Designing a minibinder against a bacterial GRAM domain-containing protein

How can a small helical protein cover a surface that is partly oily and partly polar? The target, a bacterial GRAM domain-containing protein, presents a loop rich in phenylalanine beside strands and loops carrying valine, tyrosine, threonine and asparagine. Burying nonpolar groups is generally favorable, whereas burying polar ones costs them their hydrogen bonds to water.

Target sequence: MLGAIDVYSFLLTDDEQILKKDLANLYCDGEAFNGALYLTNDRIVFVGYILDINNKYLEEIPLTHVQELKQEKTFFFIPNVLVITTIKERILKFVVNRRSEWYSNILEQINK

Starting binder, 65 residues: QRKLTDLERAALSNYIQGELAEKAEKEGSSPEQRRKLLREIVAETKKKAPPAADEAFAPYERLAQ

The predicted pose of the binder on its target:
């Protein structure tokens, strides 16, 4: 009945619009999360769950906090990892479909 | 023999599933056609992946039977 993305949500602020969303896996601080990645006109948001503890995981990166945006290949040929380094030097790695679209769309929002 | 990291495993899984979805959209999505495509994708991907990744293909080989 509900799609997988419909299970993952977060609250928008005034005048905020979701520009892109898809399922994603997050690897950060030695942990992995299943969830959904969102791009808005103000921020990048990941919403996921920690295993069996029924806790909602929320990672929010304001666009102004993106220090570096990179693409990584796995085994030299798999092009589906997007890497965000924040101004506090945290490194978040996302496995996403159509990674090049995510990369371009995020840069567009940062440079607007 | 090293094991894959969680990230490497997730990236490989996502790649196989993405290739299957894309090819099934173009070539047909019957169960038999999806199994055939999965066998082909696994075979092609194993040629390029390092030996350490061999164990990560097992679930997909079972699904492709």
């Amino acid at each position: 009945m509900l799609g997988a993305i419909d299970v993952y949500s977060f609250l928008l602020t005034d005048d905020e619009q979701i520009l892109k969303k898809d399922l994603a896996n997050l690897y950060c601080d030695g942990e992995a999360f299943n969830g959904a990645l969102y791009l808005t006109n103000d921020r990048i948001v990941f919403v996921g769950y920690i295993l069996d503890i029924n806790n909602k995981y929320l990672e929010e990166i304001p666009l102004t906090h993106v220090q570096e945006l990179k693409q990584e290949k796995t085994f030299f040929f798999i092009p589906n990892v997007l890497v965000i380094t924040t101004i506090k030097e945290r490194i978040l790695k996302f496995v996403v479909n159509r990674r090049s679209e995510w990369y371009s769309n995020i840069l567009e929002q940062i440079n607007k | 023999q090293r094991k894959l990291t969680d990230l490497e495993r997730a990236a490989l899984s996502n790649y196989i599933q993405g290739e299957l979805a894309e090819k099934a959209e173009k070539e047909g999505s019957s169960p038999e056609q999806r199994r055939k495509l999965l066998r082909e994708i696994v075979a092609e991907t194993k040629k390029k992946a390092p030996p350490a990744a061999d164990e990560a293909f097992a679930p997909y080989e079972r699904l492709a039977q």

All structures here are computed, and each effect comes from comparing predicted interfaces, not from measurement.

At the start, the binder's first helix lays Leu7 against the target's Tyr27 and Lys93. Binder Glu8, Ala11, Leu12 and Tyr15 follow the target loop from Thr74 to Ile78, while binder Asn14 hydrogen bonds to target Asn80 and Asn97. The binder's Leu4, Pro50 and Ala53 meet target Phe75, and its Thr45 and Lys48 meet target Phe77. Each variant is made from, and compared with, the best design so far.

Q: What happens when the binder takes A10V in its first helix and T45A in its second?

A: Predicted binding is much weaker. Binder Val10 rests on target Asn25 and Val95, which alanine only grazes, and Ala45 still meets target Phe77, but binder Leu12 loses target Ile78. Valine branches next to the backbone and suits helices poorly, which may contribute, though either change could be responsible.

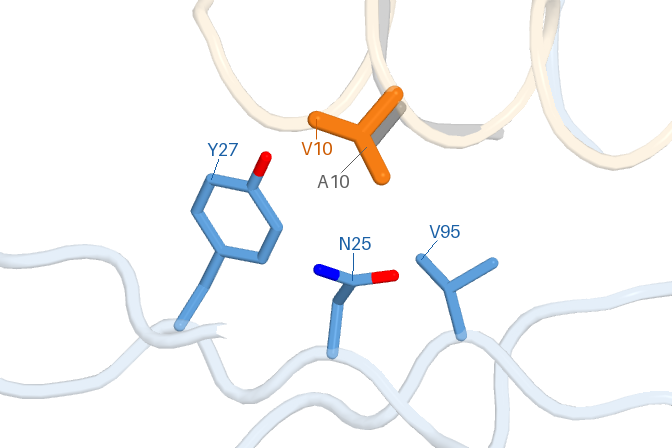
A10V is shown near target Asn25, Tyr27 and Val95, with the old side chain gray, the new one orange and target residues blue. In every panel, a dashed line is a polar contact in that particular model; the description keeps to bonds found in a majority of the models.

Q: How about L7Y with A10L, both in the first helix?

A: The predicted effect is strongly negative, and the binder cannot be placed reliably. Tyrosine may be too bulky for the spot that binder Leu7 fills against target Tyr27 and Lys93, but there are no dependable new contacts to check.

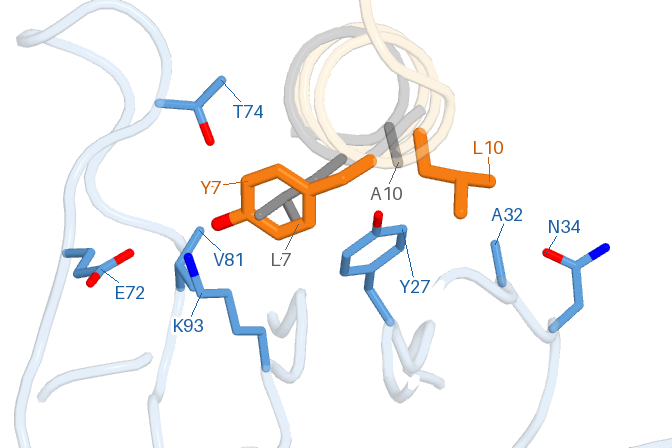
L7Y and A10L appear with target Tyr27, Ala32, Val81 and Lys93.

Q: What do E8Q and A11S do, facing the target loop?

A: Predicted binding is improved, and both changes carry forward. Binder Ser11 keeps alanine's contact with target Thr74 and its backbone hydrogen bond to target Asn80, and adds side-chain hydrogen bonds to both. Binder Gln8 lies against target Thr74 and Phe75 just as glutamate does. Serine is therefore the likelier contributor, since its hydroxyl satisfies polar partners while adding little volume.

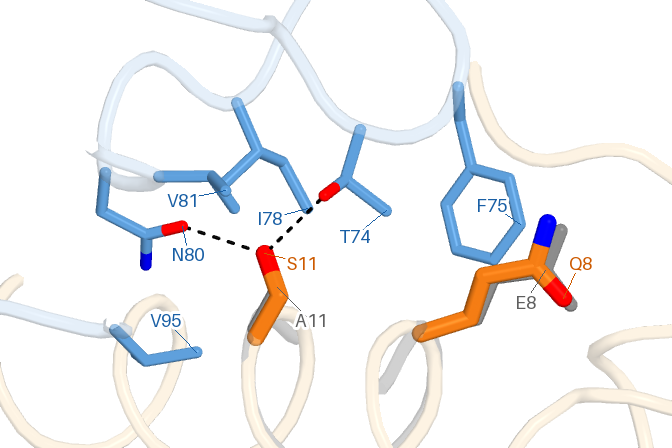
A11S and E8Q are drawn beside target Thr74, Phe75 and Asn80.

Q: What follows from S11V and L12I, neighbors in the first helix?

A: They are expected to hurt badly, and no trustworthy pose emerges. Valine lacks the hydroxyl that binder Ser11 offers target Thr74 and Asn80. Isoleucine moves the branch of the side chain resting on target Phe75 and Ile78. Either could spoil the fit.

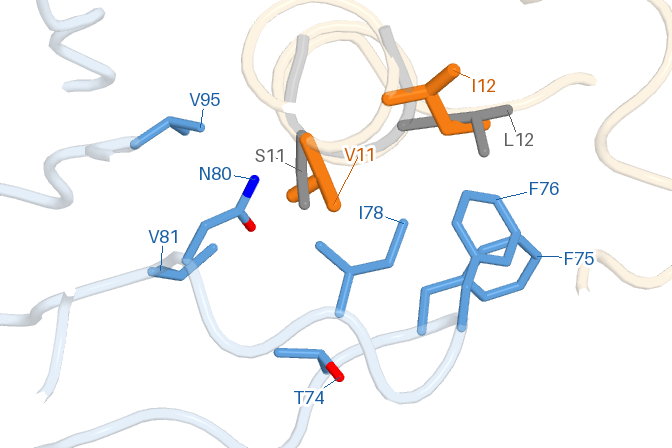
S11V and L12I are shown with target Thr74, Phe75, Ile78 and Asn80.

Q: And A10I with S11A?

A: Predicted binding is greatly reduced. Both new side chains touch target Val95, but the serine's hydroxyl bonds are gone. Extra nonpolar contact apparently cannot offset that loss, the cost of a beta-branched residue in the helix, or both.

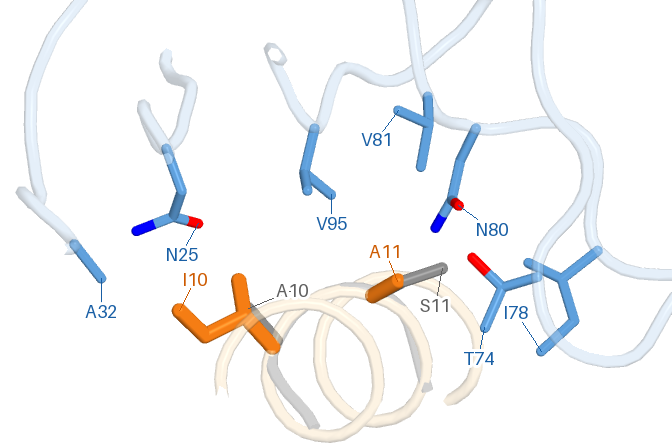
S11A and A10I appear near target Asn25, Thr74, Asn80 and Val95.

Q: What of E19R in the first helix, K48E in the second and A49M in the loop after it?

A: This set is predicted to be harmful. Binder Met49 reaches target Phe75, Phe77 and Ile78, where alanine only brushes Phe77. Binder Glu48 keeps lysine's contact with that ring, and position 19 stays off the target. However, binder Leu12 loses target Phe75 and binder Thr45 loses target Phe77, so methionine may be displacing existing packing.

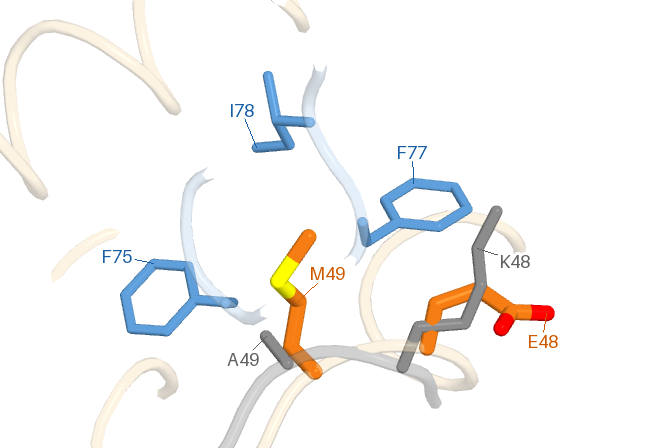
A49M and K48E are drawn with target Phe75, Phe77 and Ile78.

Q: Suppose K48E comes with Q8D instead?

A: Predicted binding is far weaker. The shorter Asp8 gives up target Thr74, hydrogen bonds to the backbone of target Phe75 and touches target Phe76, as binder Leu4 and Leu12 now do. Binder Tyr15, Thr45 and Glu48 all let go of target Phe77. The loop seems to sit differently, trading one ring for another.

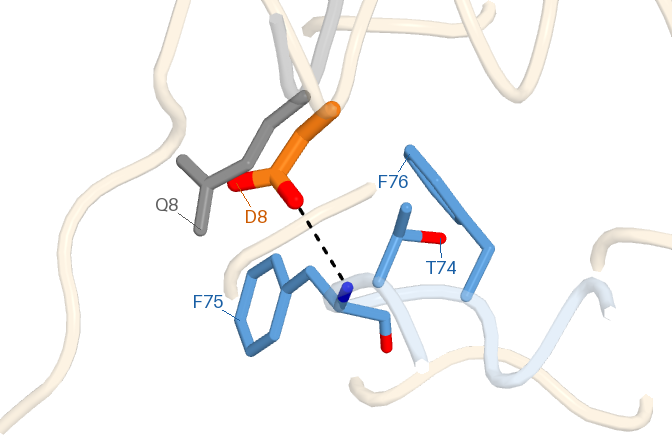
Q8D is shown beside target Thr74, Phe75 and Phe76.

Q: How do P50M, in a binder loop, and A53T, in the third helix, fare?

A: The predicted effect is large and negative. Binder Pro50 and Ala53 both lie against target Phe75, whereas Met50 has no lasting contact and Thr53 scarcely reaches it. Binder Ala49 picks up the ring, but losing proline's rigidity may loosen the pocket around it.

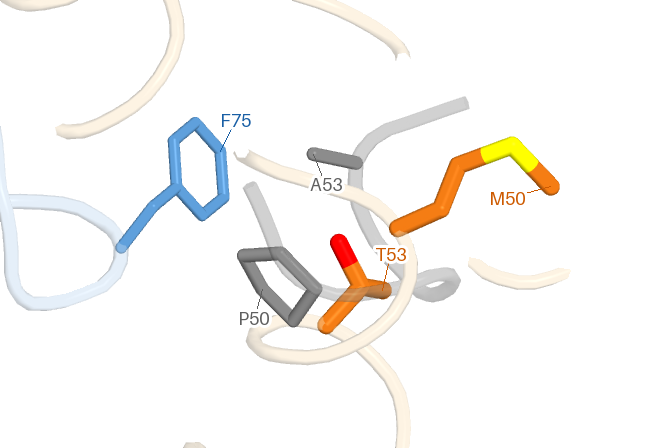
A53T and P50M appear with target Phe75, the old binder laid onto the new pose.

Q: What if Q8E and S11A restore the starting residues, with Q33M added in the second helix?

A: Predicted binding is reduced. Binder position 33 stays clear of the target and Glu8 keeps glutamine's partners. Ala11 forfeits the hydroxyl bonds, and binder Leu12 slips off target Phe75. This again suggests that the serine matters.

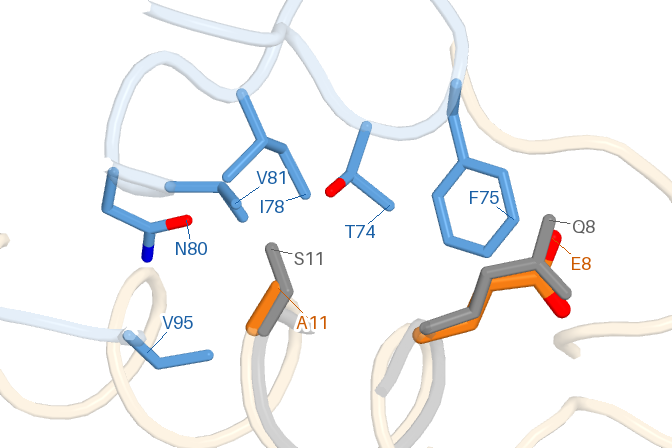
S11A and Q8E are drawn near target Thr74, Phe75 and Asn80.

Q: What comes of L12R and N14D, which put charges on the first helix?

A: They are predicted to be very harmful, leaving the binder's position uncertain. Arginine would bring charge to the oily target Phe75 and Ile78. Aspartate lacks the amide donor of binder Asn14, which rests on target Val95 and hydrogen bonds to target Asn97. Both are plausible causes.

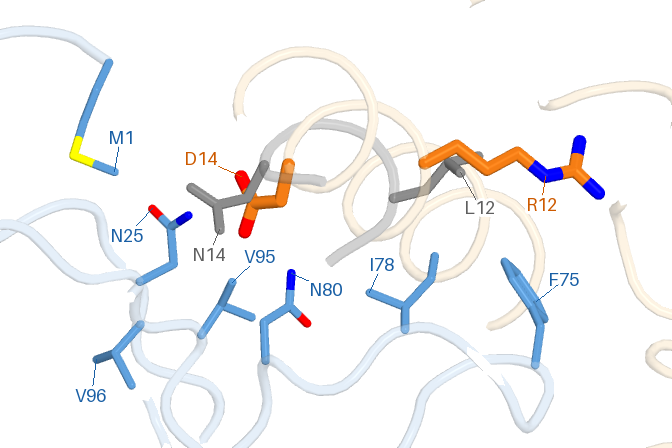
N14D and L12R are shown with target Phe75, Ile78, Asn80 and Val95, the variant laid onto the earlier design's pose.

Q: How does S11G with N14W compare?

A: Predicted binding is much weaker, with no reliable placement. Glycine removes the hydroxyl at binder position 11 and tends to destabilize helices, while tryptophan replaces a compact amide with a large ring that may not fit.

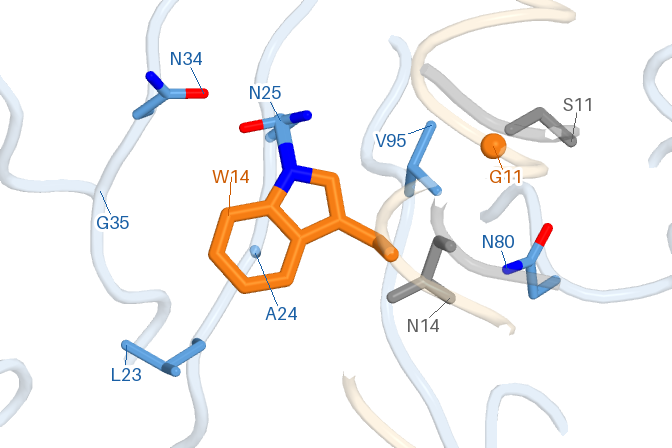
N14W and S11G appear with target Leu23, Ala24, Asn80 and Val95.

Q: And S11A with N14F, at the same positions?

A: This pair is expected to hurt greatly. Binder Phe14 keeps target Val95 and reaches target Leu23 and Ala24, but the hydrogen bond to target Asn97 disappears. Binder Ala11 also touches Val95 and lacks the hydroxyl bonds. Nonpolar contact seems a poor substitute for these polar links.

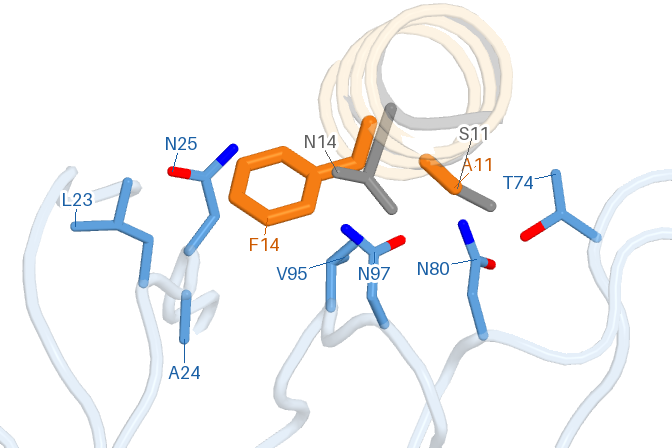
N14F and S11A are drawn among target Leu23, Ala24, Thr74, Val95 and Asn97.

Q: What happens with A10L, Q17E and G18N along the first helix?

A: The predicted effect is positive, and all three carry forward. Binder Leu10 meets target Asn25, as alanine does, and Asn18 reaches target Asn97, which glycine does not. Binder position 17 remains off the interface. The added contact or a steadier helix without glycine could explain the gain, but no change is isolated. Since leucine is accepted here, L7Y looks the likelier problem in the earlier pairing.

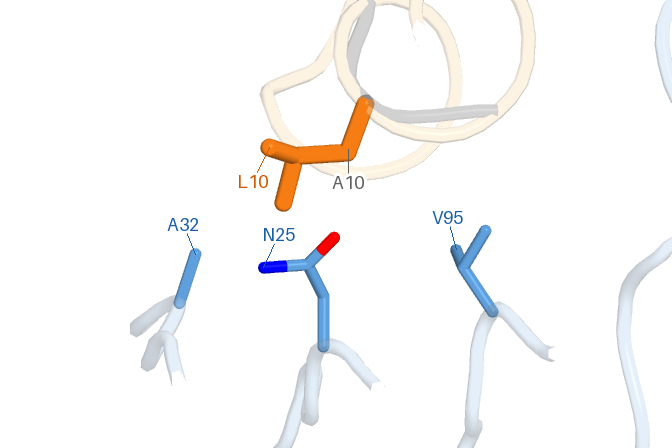
A10L is shown near target Asn25, Ala32 and Val95.

Q: On this background, what do Q8E, S11G and N14W do?

A: Predicted binding is sharply reduced, and the complex has no dependable arrangement. Binder Ser11 and Asn14 supply hydrogen bonds to target Thr74, Asn80 and Asn97. Replacing them probably matters more than changing binder Gln8 beside target Phe75, given the same result earlier without Q8E.

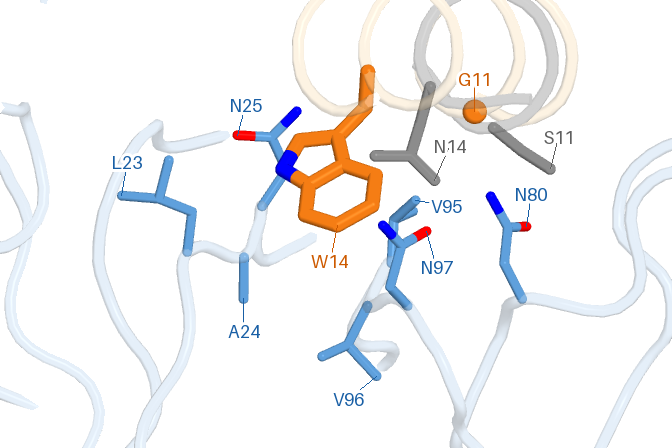
N14W and S11G appear beside target Asn25, Asn80, Val95 and Asn97.

Q: What about L10I and S11V, with V42L in the second helix?

A: The predicted effect is strongly negative. Binder Val11 leaves target Thr74 for Ile78 and Val95, keeping only its backbone hydrogen bond. Binder Ile10 adds target Val95, and position 42 stays out of contact. Binder Glu22 gains a hydrogen bond to target Asn97 and a salt bridge to target Arg98, but binder Leu7, Gln8 and Leu12 each lose packing, as though the helix has tilted.

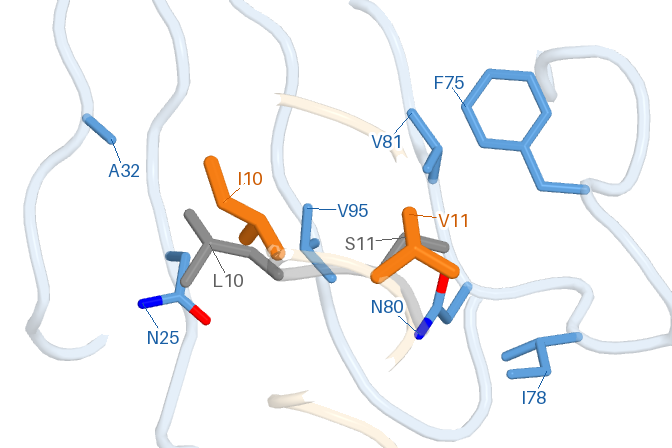
S11V and L10I are drawn with target Asn25, Ile78, Asn80 and Val95.

Q: Where does Q8D with S11A lead?

A: It leads to far weaker predicted binding. Binder Asp8 again abandons target Thr74 for the Phe75 backbone and Phe76, and binder Tyr15 again loses target Phe77. The serine's hydroxyl bonds vanish, as does the bond from binder Asn14 to target Asn80. The recurring shift suggests that aspartate alters how the loop is held.

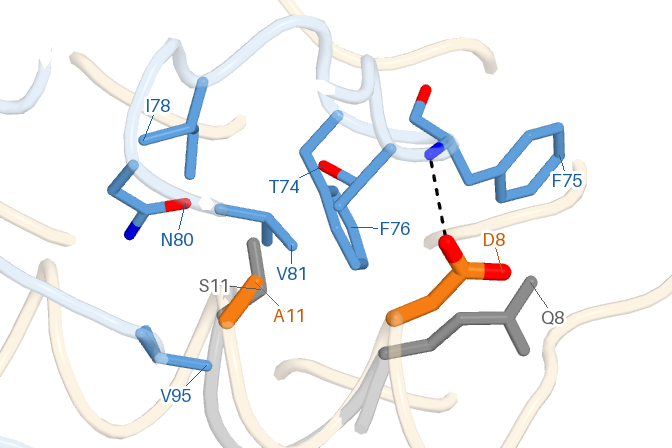
S11A and Q8D are shown near target Thr74, Phe75, Phe76 and Asn80.

Q: What is the effect of Q8E with K26R, farther along the first helix?

A: Predicted binding is stronger, and both changes are kept. Binder Glu8 meets target Thr74 and Phe75 just as glutamine does, and neither lysine nor arginine at binder position 26 holds a target contact. The contacts do not explain this gain.

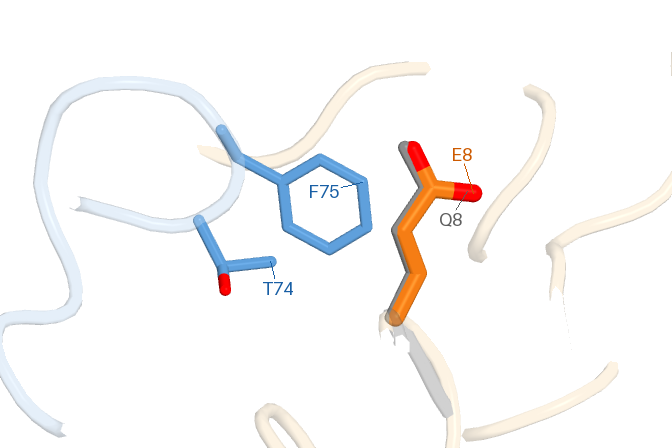
Q8E appears beside target Thr74 and Phe75.

Q: How do L4F, in the binder's opening loop, E8Q and A53T do together?

A: They are expected to hurt. All three positions still touch target Phe75. Binder Asp6 and Ala49 even gain contacts with target Ala32 and Phe77 respectively, and binder Asn18 hydrogen bonds to target Asn97. The contacts offer no clear cause, although larger side chains may crowd the Phe75 ring.

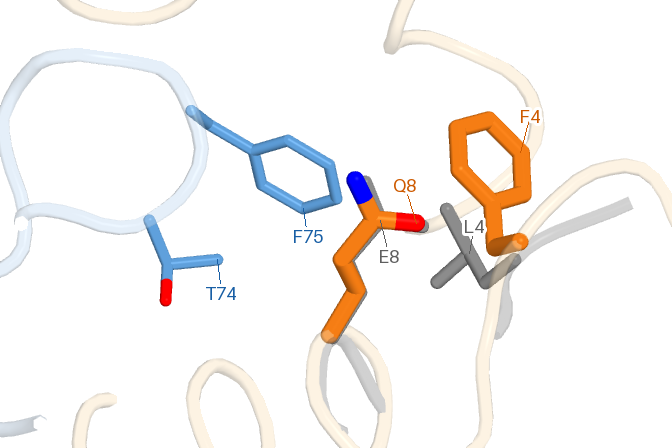
E8Q and L4F are drawn with target Thr74 and Phe75.

The best design overall is the variant made with Q8E and K26R. It differs from the start by A10L, A11S, Q17E, G18N and K26R. Its predicted binding is much stronger than the starting design's, and its interface is modelled with confidence.

Final sequence: QRKLTDLERLSLSNYIENELAEKAEREGSSPEQRRKLLREIVAETKKKAPPAADEAFAPYERLAQ

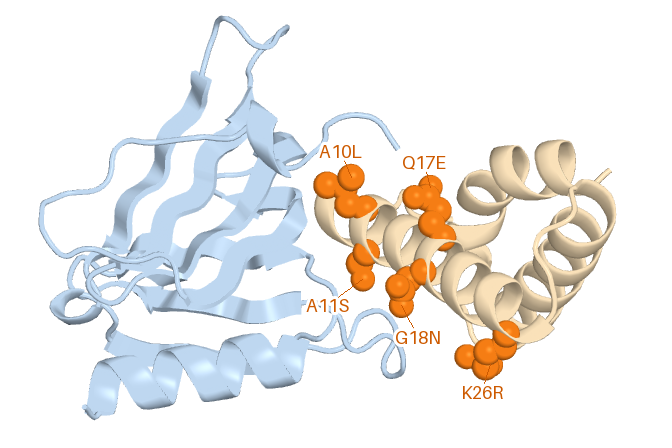
The whole final complex is shown with the target pale blue, the binder pale orange and the side chains that differ from the start as orange spheres.

What does this target want from a binder? Every variant combines changes, so preferences at single positions are inferences. The predictions favor a compact polar center on the binder's first helix: serine at 11 to hydrogen bond with target Thr74 and Asn80, and asparagine at 14 for target Asn97. Beside it, they favor binder Leu7 against target Tyr27, Val81 and Lys93, leucine or alanine at 10 by target Asn25, and glutamate or glutamine at 8 across target Thr74 and Phe75, perhaps with an edge for glutamate.

They also favor keeping the target's exposed rings covered, with binder Leu4, Leu12, Pro50 and a small Ala53 around Phe75, and binder Tyr15, Thr45 and Lys48 around Phe77. On the binder, they argue against tyrosine at 7, aspartate at 8, beta-branched residues at 10 to 12, losing the hydroxyl at 11, charge at 12 or 14, aromatic rings at 14, glutamate at 48, methionine at 49 or 50, and threonine at 53. New contacts are not expected to help when they come at the cost of the central hydrogen bonds or the packing around those rings.